The target is a bacterial DUF433 domain-containing protein: MTLNWDNCPAVSRSSDVMSGAVVFAGTRVPVSALFENIEGGATIDDFLSWFEGVTKEQVNEVLEFATSSLAPA

The starting binder is a nanobody (VHH): QVQLVESGGGLVQAGGSLRLSCAASGITSRISPMGWYRQAPGKERELVAGISYDGSSTYYADSVKGRFTISRDNAKNTVYLQMNSLKPEDTAVYYCAAIDRDTYILRYWGQGTQVTVSS

The predicted pose of the binder on its target:
Amino acid sequence: MTLNWDNCPAVSRSSDVMSGAVVFAGTRVPVSALFENIEGGATIDDFLSWFEGVTKEQVNEVLEFATSSLAPA
Amino acid sequence: QVQLVESGGGLVQAGGSLRLSCAASGITSRISPMGWYRQAPGKERELVAGISYDGSSTYYADSVKGRFTISRDNAKNTVYLQMNSLKPEDTAVYYCAAIDRDTYILRYWGQGTQVTVSS
């Protein structure tokens, strides 16, 4: 695995939260839920509306982090 | 394992009111936020209103703010959408929807109820 979420400022990990899953910082919302909800047809705005503690800035940082992991160099 | 059933749709004249209900059954402990989507012909499905489990947080689409009110009665596992000052552009199929508490995924949907607002 080449993607290290510890390098993403919008997320956090703690054994006390969701069994150590990567979550949006300051919330219990798994980062994986963003991708799974979009895959299921939700928009990013829907996601933000459902999970009030997650900010658009955090979503953008997660997306940028994921995109940069795919970039050459 | 969770079933959502809507009621209260129908035909109403512009300026009128309707109240939609969504009753949840089954393993209702698996749902937390609930809300309402709508889809008009030729348009994408739109989140209209949402409400947290304890009712402390609500969401409304800009197009319905001040006209629609979402509420819930957890003793009955039911969510309501009070729709006032209805406009023809509110015409759509309205779907009840719920987030799975444990996965945070929008997973549960009702069958939909038609709301038609005549001019």
């Amino acid at each position: 695995m080449t993607l290290n979420w510890d390098n993403c400022p919008a997320v956090s990990r703690s054994s006390d939260v969701m069994s150590g899953a990567v979550v949006f910082a300051g919330t219990r919302v798994p980062v994986s839920a963003l991708f799974e909800n979009i895959e299921g047809g939700a928009t990013i705005d829907d996601f933000l509306s459902w999970f009030e503690g997650v900010t658009k800035e955090q979503v953008n940082e997660v997306l940028e982090f994921a995109t940069s992991s795919l970039a050459p160099a | 394992q969770v079933q959502l059933v809507e009621s209260g749709g129908g035909l109403v004249q512009a300026g009128g009111s309707l109240r939609l209900s969504c009753a949840a059954s089954g393993i209702t402990s698996r749902i937390s936020p609930m809300g309402w989507y709508r889809q008009a012909p030729g348009k994408e499905r739109e989140l209209v209103a949402g409400i947290s489990y304890d009712g402390s947080s609500t969401y409304y689409a800009d197009s319905v703010k001040g006209r629609f009110t979402i509420s819930r009665d957890n003793a009955k596992n039911t969510v309501y959408l009070q729709m006032n000052s209805l406009k023809p552009e509110d015409t759509a199929v309205y779907y009840c929807a719920a987030i799975d508490r444990d996965t945070y995924i929008l997973r549960y949907w009702g069958q939909g109820t038609q709301v038609t607002v005549s001019s």

Numbering is sequential along each chain, not by an antibody scheme. The site centres on the target's helical Trp50, surrounded by binder Pro33, Tyr37, Leu47, Ile99 and Leu106. The binder's CDR2 loop meets target Ser49 and Glu52, while CDR3 reaches target Glu36 and Asn37 on a helix, and loop residues including Pro30 and Phe51.

All structures and outcomes here are computed, with no assay behind them. Each variant is compared with the baseline, the best design so far, and only gains are carried forward.

## Variant 1: I105T

What does a smaller, polar side chain, I105T, do in CDR3?

Prediction: It scores below the baseline. Binder Ile105 rests against target Glu36, and with threonine the complex cannot be modelled reliably. Lost nonpolar surface may be the cause.

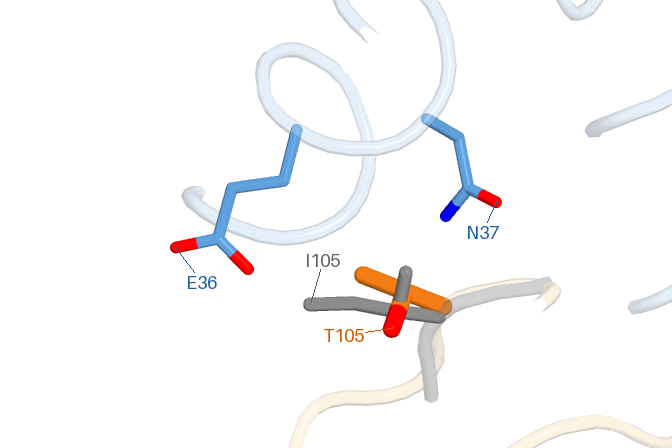
I105T near target Glu36 and Asn37, with the old side chain gray, the new one orange and target residues blue. The close-ups each come from a single predicted structure, whose polar contacts are dashed; the text follows the consensus of the predictions, so the two can differ.

## Variant 2: I105L

What about I105L, which keeps the size and hydrophobicity?

Prediction: This is also a loss. No dependable binding geometry emerges to replace the packing against target Glu36. Leucine branches farther from the backbone than isoleucine, suggesting that shape matters here.

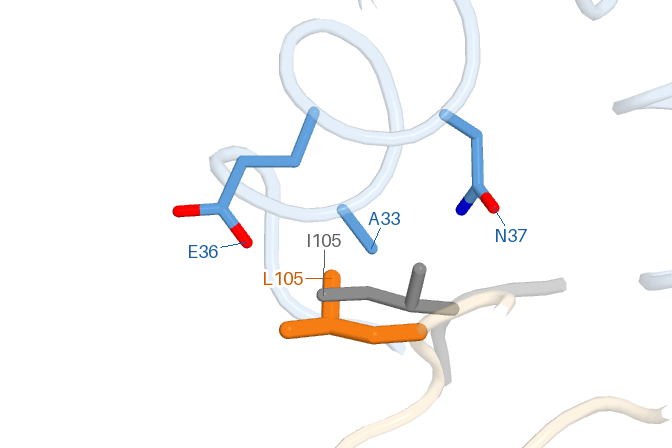
I105L beside target Ala33, Glu36 and Asn37.

## Variant 3: I99V

How does trimming a carbon from CDR3 with I99V play out?

Prediction: The change is neutral, and Ile99 stays. Valine touches target Trp50 and Phe51 just as isoleucine does, so the extra carbon seems dispensable.

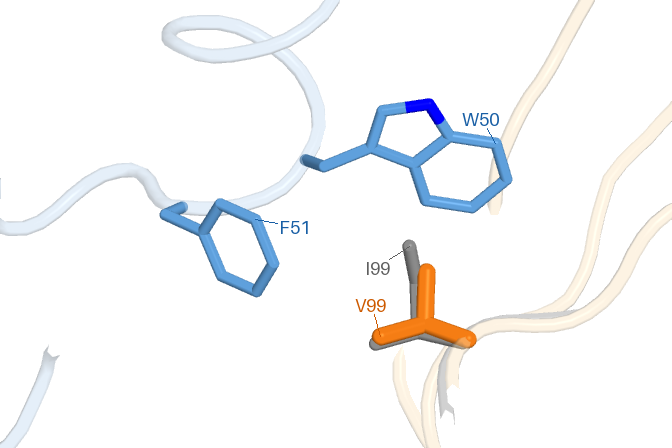
I99V with target Trp50 and Phe51.

## Variant 4: S57I and I99Y

What follows from pairing S57I in CDR2 with I99Y?

Prediction: A large loss, with the binder's placement uncertain. Isoleucine cannot make Ser57's hydrogen bond to target Glu52, and tyrosine may crowd target Trp50 and Phe51. Either could be responsible.

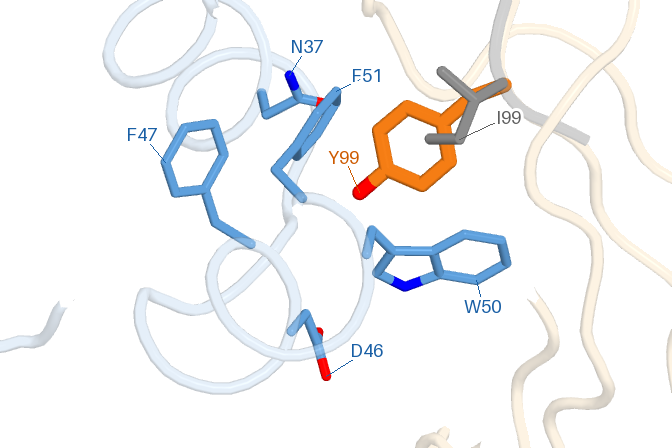
I99Y among target Asn37, Asp46, Phe47, Trp50 and Phe51.

## Variant 5: G50F

What happens when G50F adds a ring to CDR2?

Prediction: A gain, so G50F joins the baseline. Binder Gly50 has no stable contact, whereas Phe50 lies against target Trp50, plausibly a good aromatic pairing. Binder Tyr37 and Leu47 stop packing against that tryptophan, while Ser57 gains packing with target Glu52 and Tyr104 with target Arg28.

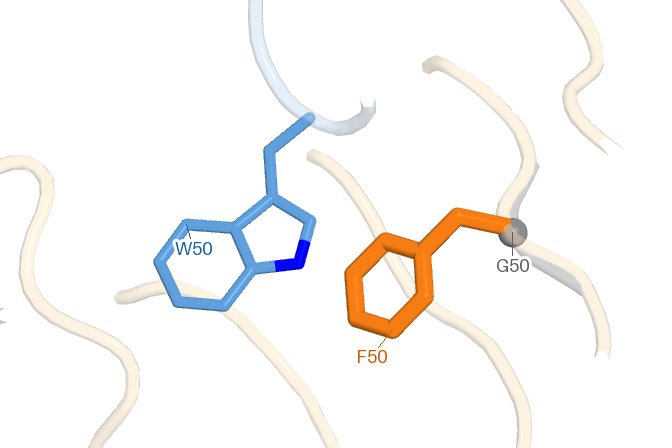
G50F next to target Trp50.

## Variant 6: F50M and D102I

How does F50M fare alongside D102I in CDR3?

Prediction: The pair scores far below the baseline and yields no trustworthy complex. Methionine gives up the ring against target Trp50, and isoleucine replaces a charged aspartate that only grazes target Met18. Their effects cannot be separated.

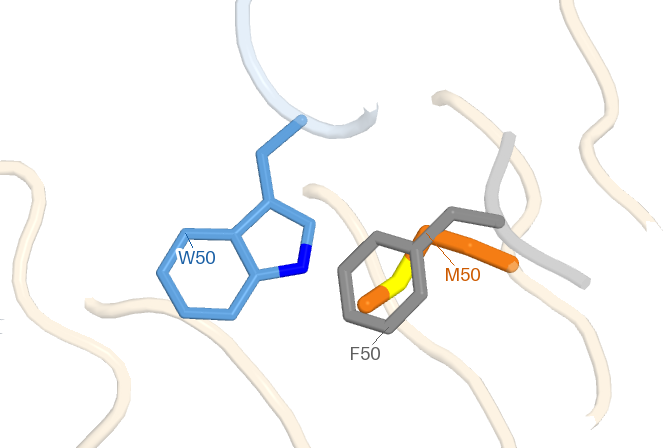
F50M next to target Trp50.

## Variant 7: Y104L and I105M

What if two CDR3 neighbours change together, Y104L and I105M?

Prediction: They are strongly deleterious. Binder Tyr104 spans target Met18, Arg28, Val29, Pro30 and Phe51, while Ile105 meets target Glu36. The replacements may fit these surfaces poorly, but the modelled complex is too uncertain to show how.

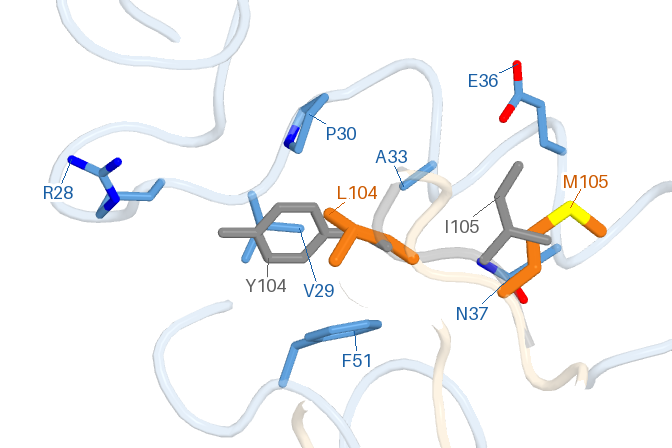
Y104L and I105M with target residues including Pro30, Glu36 and Phe51.

## Variant 8: P33A

Does P33A in CDR1 make a difference?

Prediction: It scores about level, and Pro33 remains. Proline only brushes target Trp50 and Phe51, which may be why alanine can do without a steady contact. Packing of binder Ser57 on target Glu52 and binder Tyr104 on target Arg28 also disappears, at no evident cost.

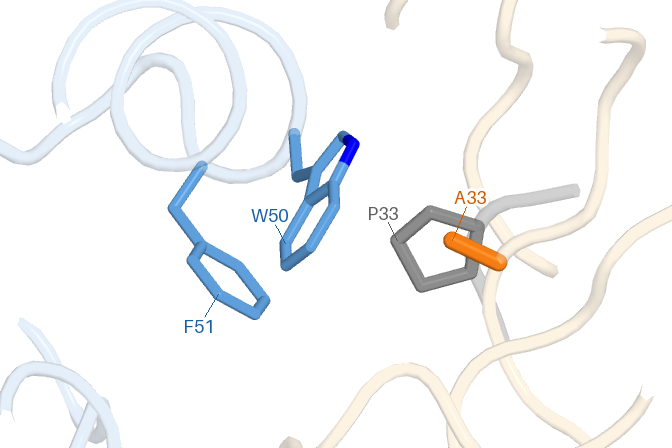
P33A near target Trp50 and Phe51.

## Variant 9: S57H and I105V

Where do S57H and I105V leave the design?

Prediction: Above the baseline, and both are kept. Binder His57 still lies against target Glu52 but trades serine's hydrogen bond there for one to the backbone of target Ser49. Val105, nonpolar and beta-branched like isoleucine, touches target Asn37 as well as Glu36. Either or both may supply the gain.

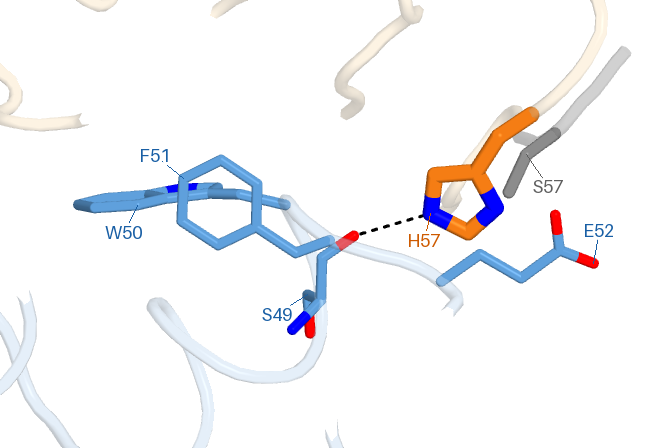
S57H with target Ser49, Trp50, Phe51 and Glu52.

## Variant 10: Y59L and L106Q

What comes of Y59L in CDR2 with L106Q in CDR3?

Prediction: A large loss, without a reliable bound arrangement. In the baseline, Tyr59 covers target Ser49, and Leu106 touches target Trp50 while its backbone hydrogen-bonds to target Asn37. Losing a ring or putting a polar amide beside the tryptophan could each hurt.

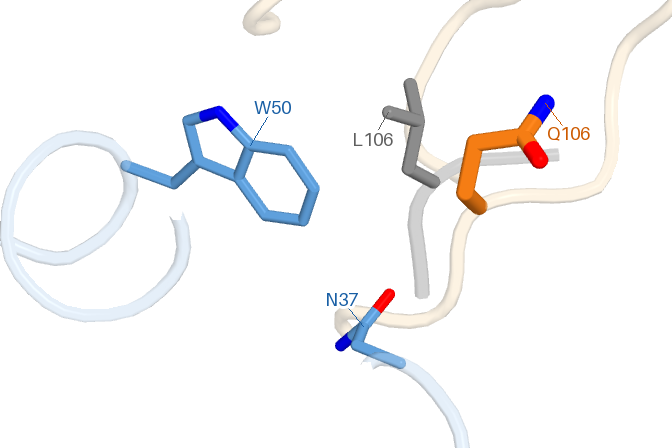
L106Q near target Asn37 and Trp50.

## Variant 11: Y59G and Y104R

How does replacing two tyrosines, Y59G and Y104R, turn out?

Prediction: The variant falls far below the baseline. Binder Gly59 lets go of target Ser49. Arg104 loses target Met18 and Arg28 but retains the other contacts, and its charge may be unwelcome near Arg28. Binder Tyr37 also loses its hydrogen bond to target Trp50.

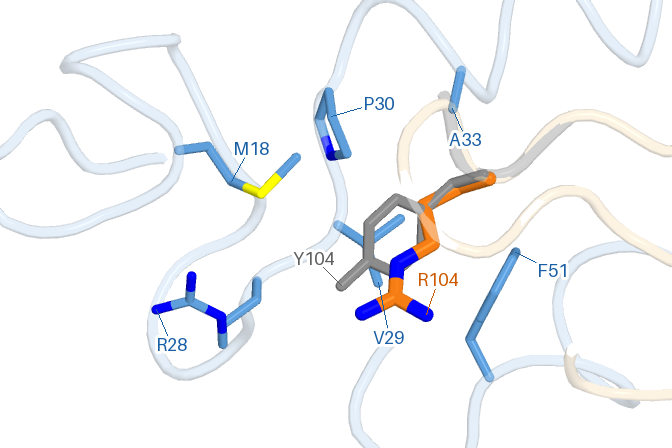
Y104R with target residues including Met18, Arg28, Pro30 and Phe51.

## Variant 12: H57A and V105S

What is the effect of two smaller residues, H57A and V105S?

Prediction: They are strongly deleterious, leaving the binding mode unresolved. Alanine lacks the ring that reaches target Ser49 and Glu52, and serine offers target Glu36 and Asn37 less nonpolar surface. Both may contribute.

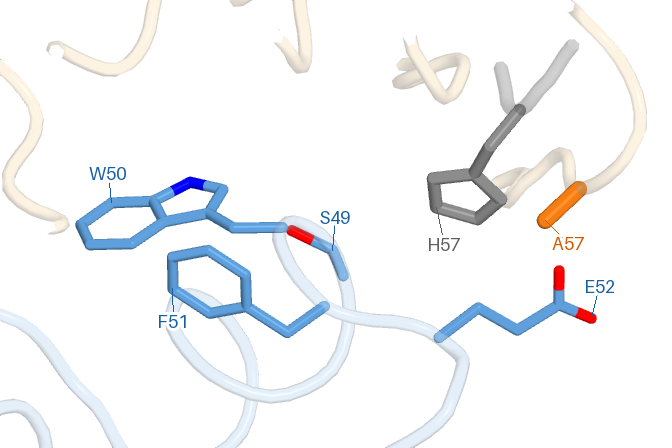
H57A beside target Ser49, Trp50, Phe51 and Glu52.

## Variant 13: P33H and Y104M

What do P33H and Y104M do together?

Prediction: They are beneficial, and both enter the baseline. Binder His33 packs against target Phe51, which proline only skims. Met104 keeps target Pro30, Phe51 and its backbone hydrogen bond to Asn37, but gives up Met18, Arg28 and Val29. Those outer contacts appear optional, though neither change can take sole credit.

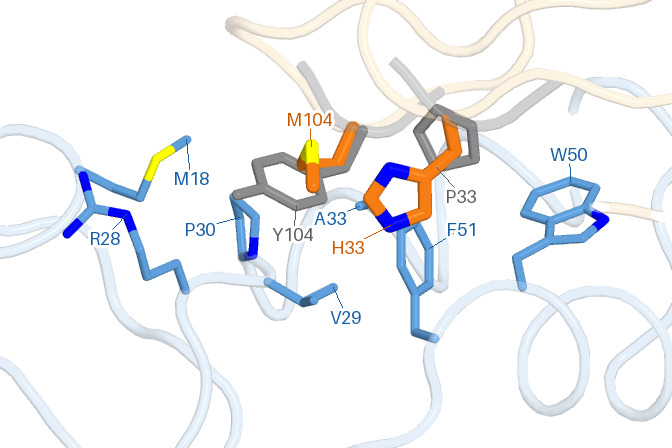
Y104M and P33H with target residues including Pro30, Trp50 and Phe51.

## Variant 14: H57R and T103V

How does H57R score with T103V in CDR3?

Prediction: Far below the baseline. Binder Arg57 forms a salt bridge with target Glu52 but drops the hydrogen bond to target Ser49. Val103, like threonine, hardly reaches target Pro30 and Ala33. The contacts do not clearly explain so large a loss.

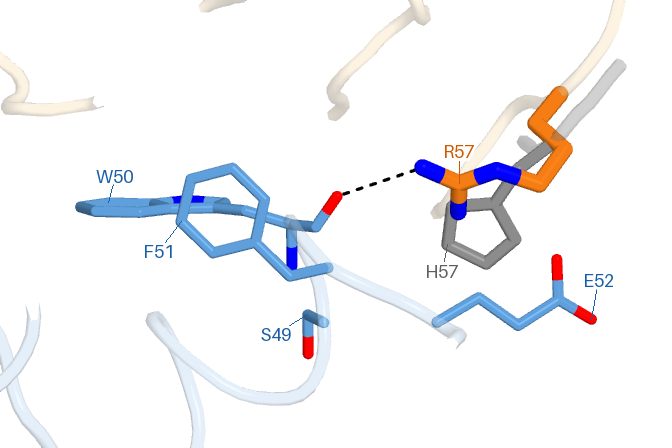
H57R with target Ser49, Trp50, Phe51 and Glu52.

## Variant 15: H57R and V105Y

And if H57R comes with V105Y instead?

Prediction: Another large loss, this time with no credible placement. Tyrosine may be too bulky for valine's spot against target Glu36 and Asn37, and histidine's bond to target Ser49 is removed too.

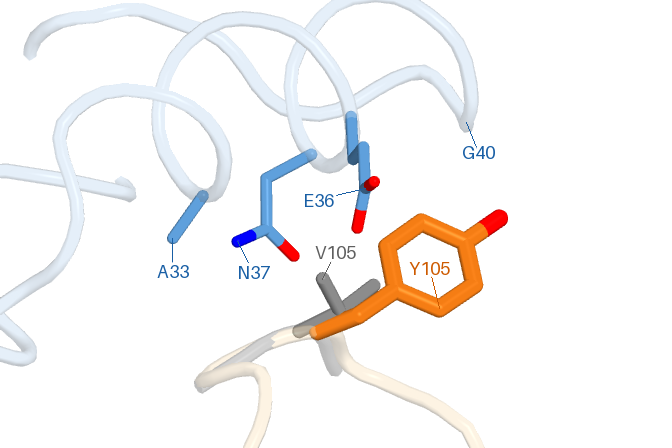
V105Y near target Ala33, Glu36, Asn37 and Gly40.

## Variant 16: H33V and M104Y

What results from H33V with the reversal M104Y?

Prediction: A loss. Binder Tyr104 recovers target Met18, Arg28 and Val29, but Val33 makes only glancing contact with target Trp50 and Phe51, and binder Tyr37 loses its hydrogen bond to Trp50. This hints that His33's packing on Phe51 matters, without isolating it.

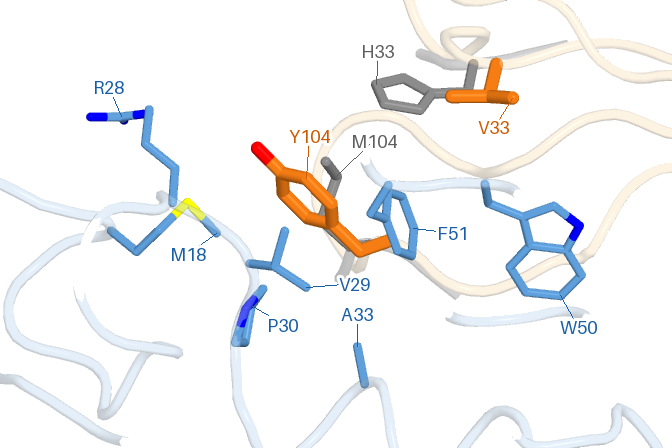
M104Y and H33V with target residues including Met18, Pro30, Trp50 and Phe51.

## Variant 17: Y59Q

What does Y59Q do on its own?

Prediction: It is deleterious. Glutamine still touches target Ser49, so the contacts alone give no explanation. Tyrosine's broad, rigid ring may cover that spot better.

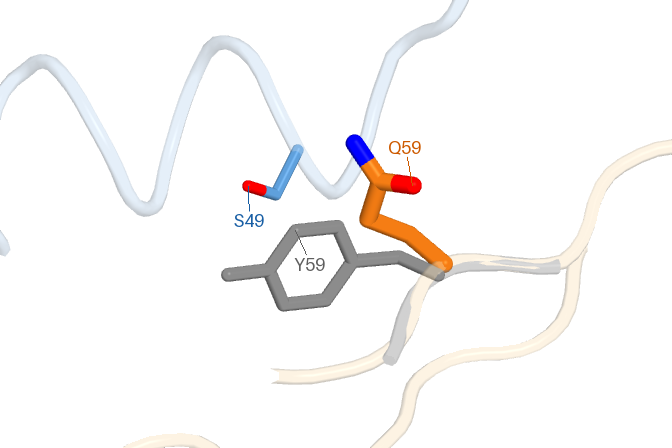
Y59Q beside target Ser49.

## What this target wants

The best design is variant 13, which carries P33H, G50F, S57H, Y104M and I105V: QVQLVESGGGLVQAGGSLRLSCAASGITSRISHMGWYRQAPGKERELVAFISYDGSHTYYADSVKGRFTISRDNAKNTVYLQMNSLKPEDTAVYYCAAIDRDTMVLRYWGQGTQVTVSS

It is predicted to score far above the start, and its interface is modelled with confidence.

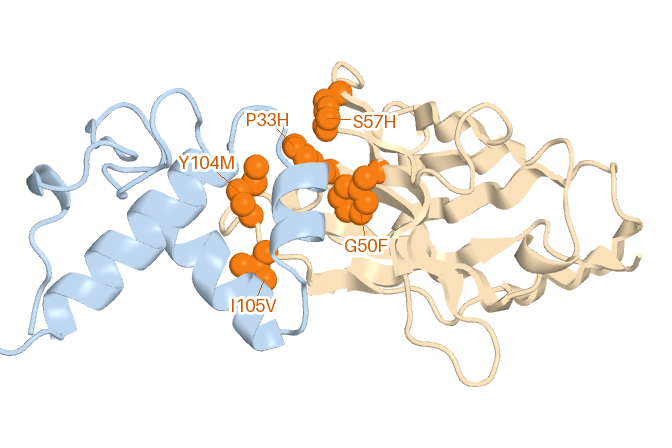
The final complex, with the target pale blue, the binder pale orange and side chains that differ from the start as orange spheres.

The predictions favor a hydrophobic surround for target Trp50 and Phe51. On the binder, that means phenylalanine at 50, the only gain isolated by a single change, isoleucine or valine at 99, and the retained Leu106. They also favor tyrosine at 59 over target Ser49, and a nonpolar, beta-branched residue at 105 against target Glu36. Binder His57 is favored together with Val105, as is His33 together with Met104.

Polar contacts frame this core in the model. Binder Tyr37 hydrogen-bonds to target Asp46 and Trp50, the binder backbone at 104 and 106 bonds to target Asn37, and binder Arg107 forms a salt bridge with target Glu36.

The predictions argue against threonine or leucine at binder position 105 and glutamine at 59. Less certainly, since these came in pairs, they disfavor tyrosine at 99 or 105, methionine at 50, glutamine at 106, and arginine at 57 or 104. Neither a new salt bridge nor a wider spread of contacts guarantees a predicted gain.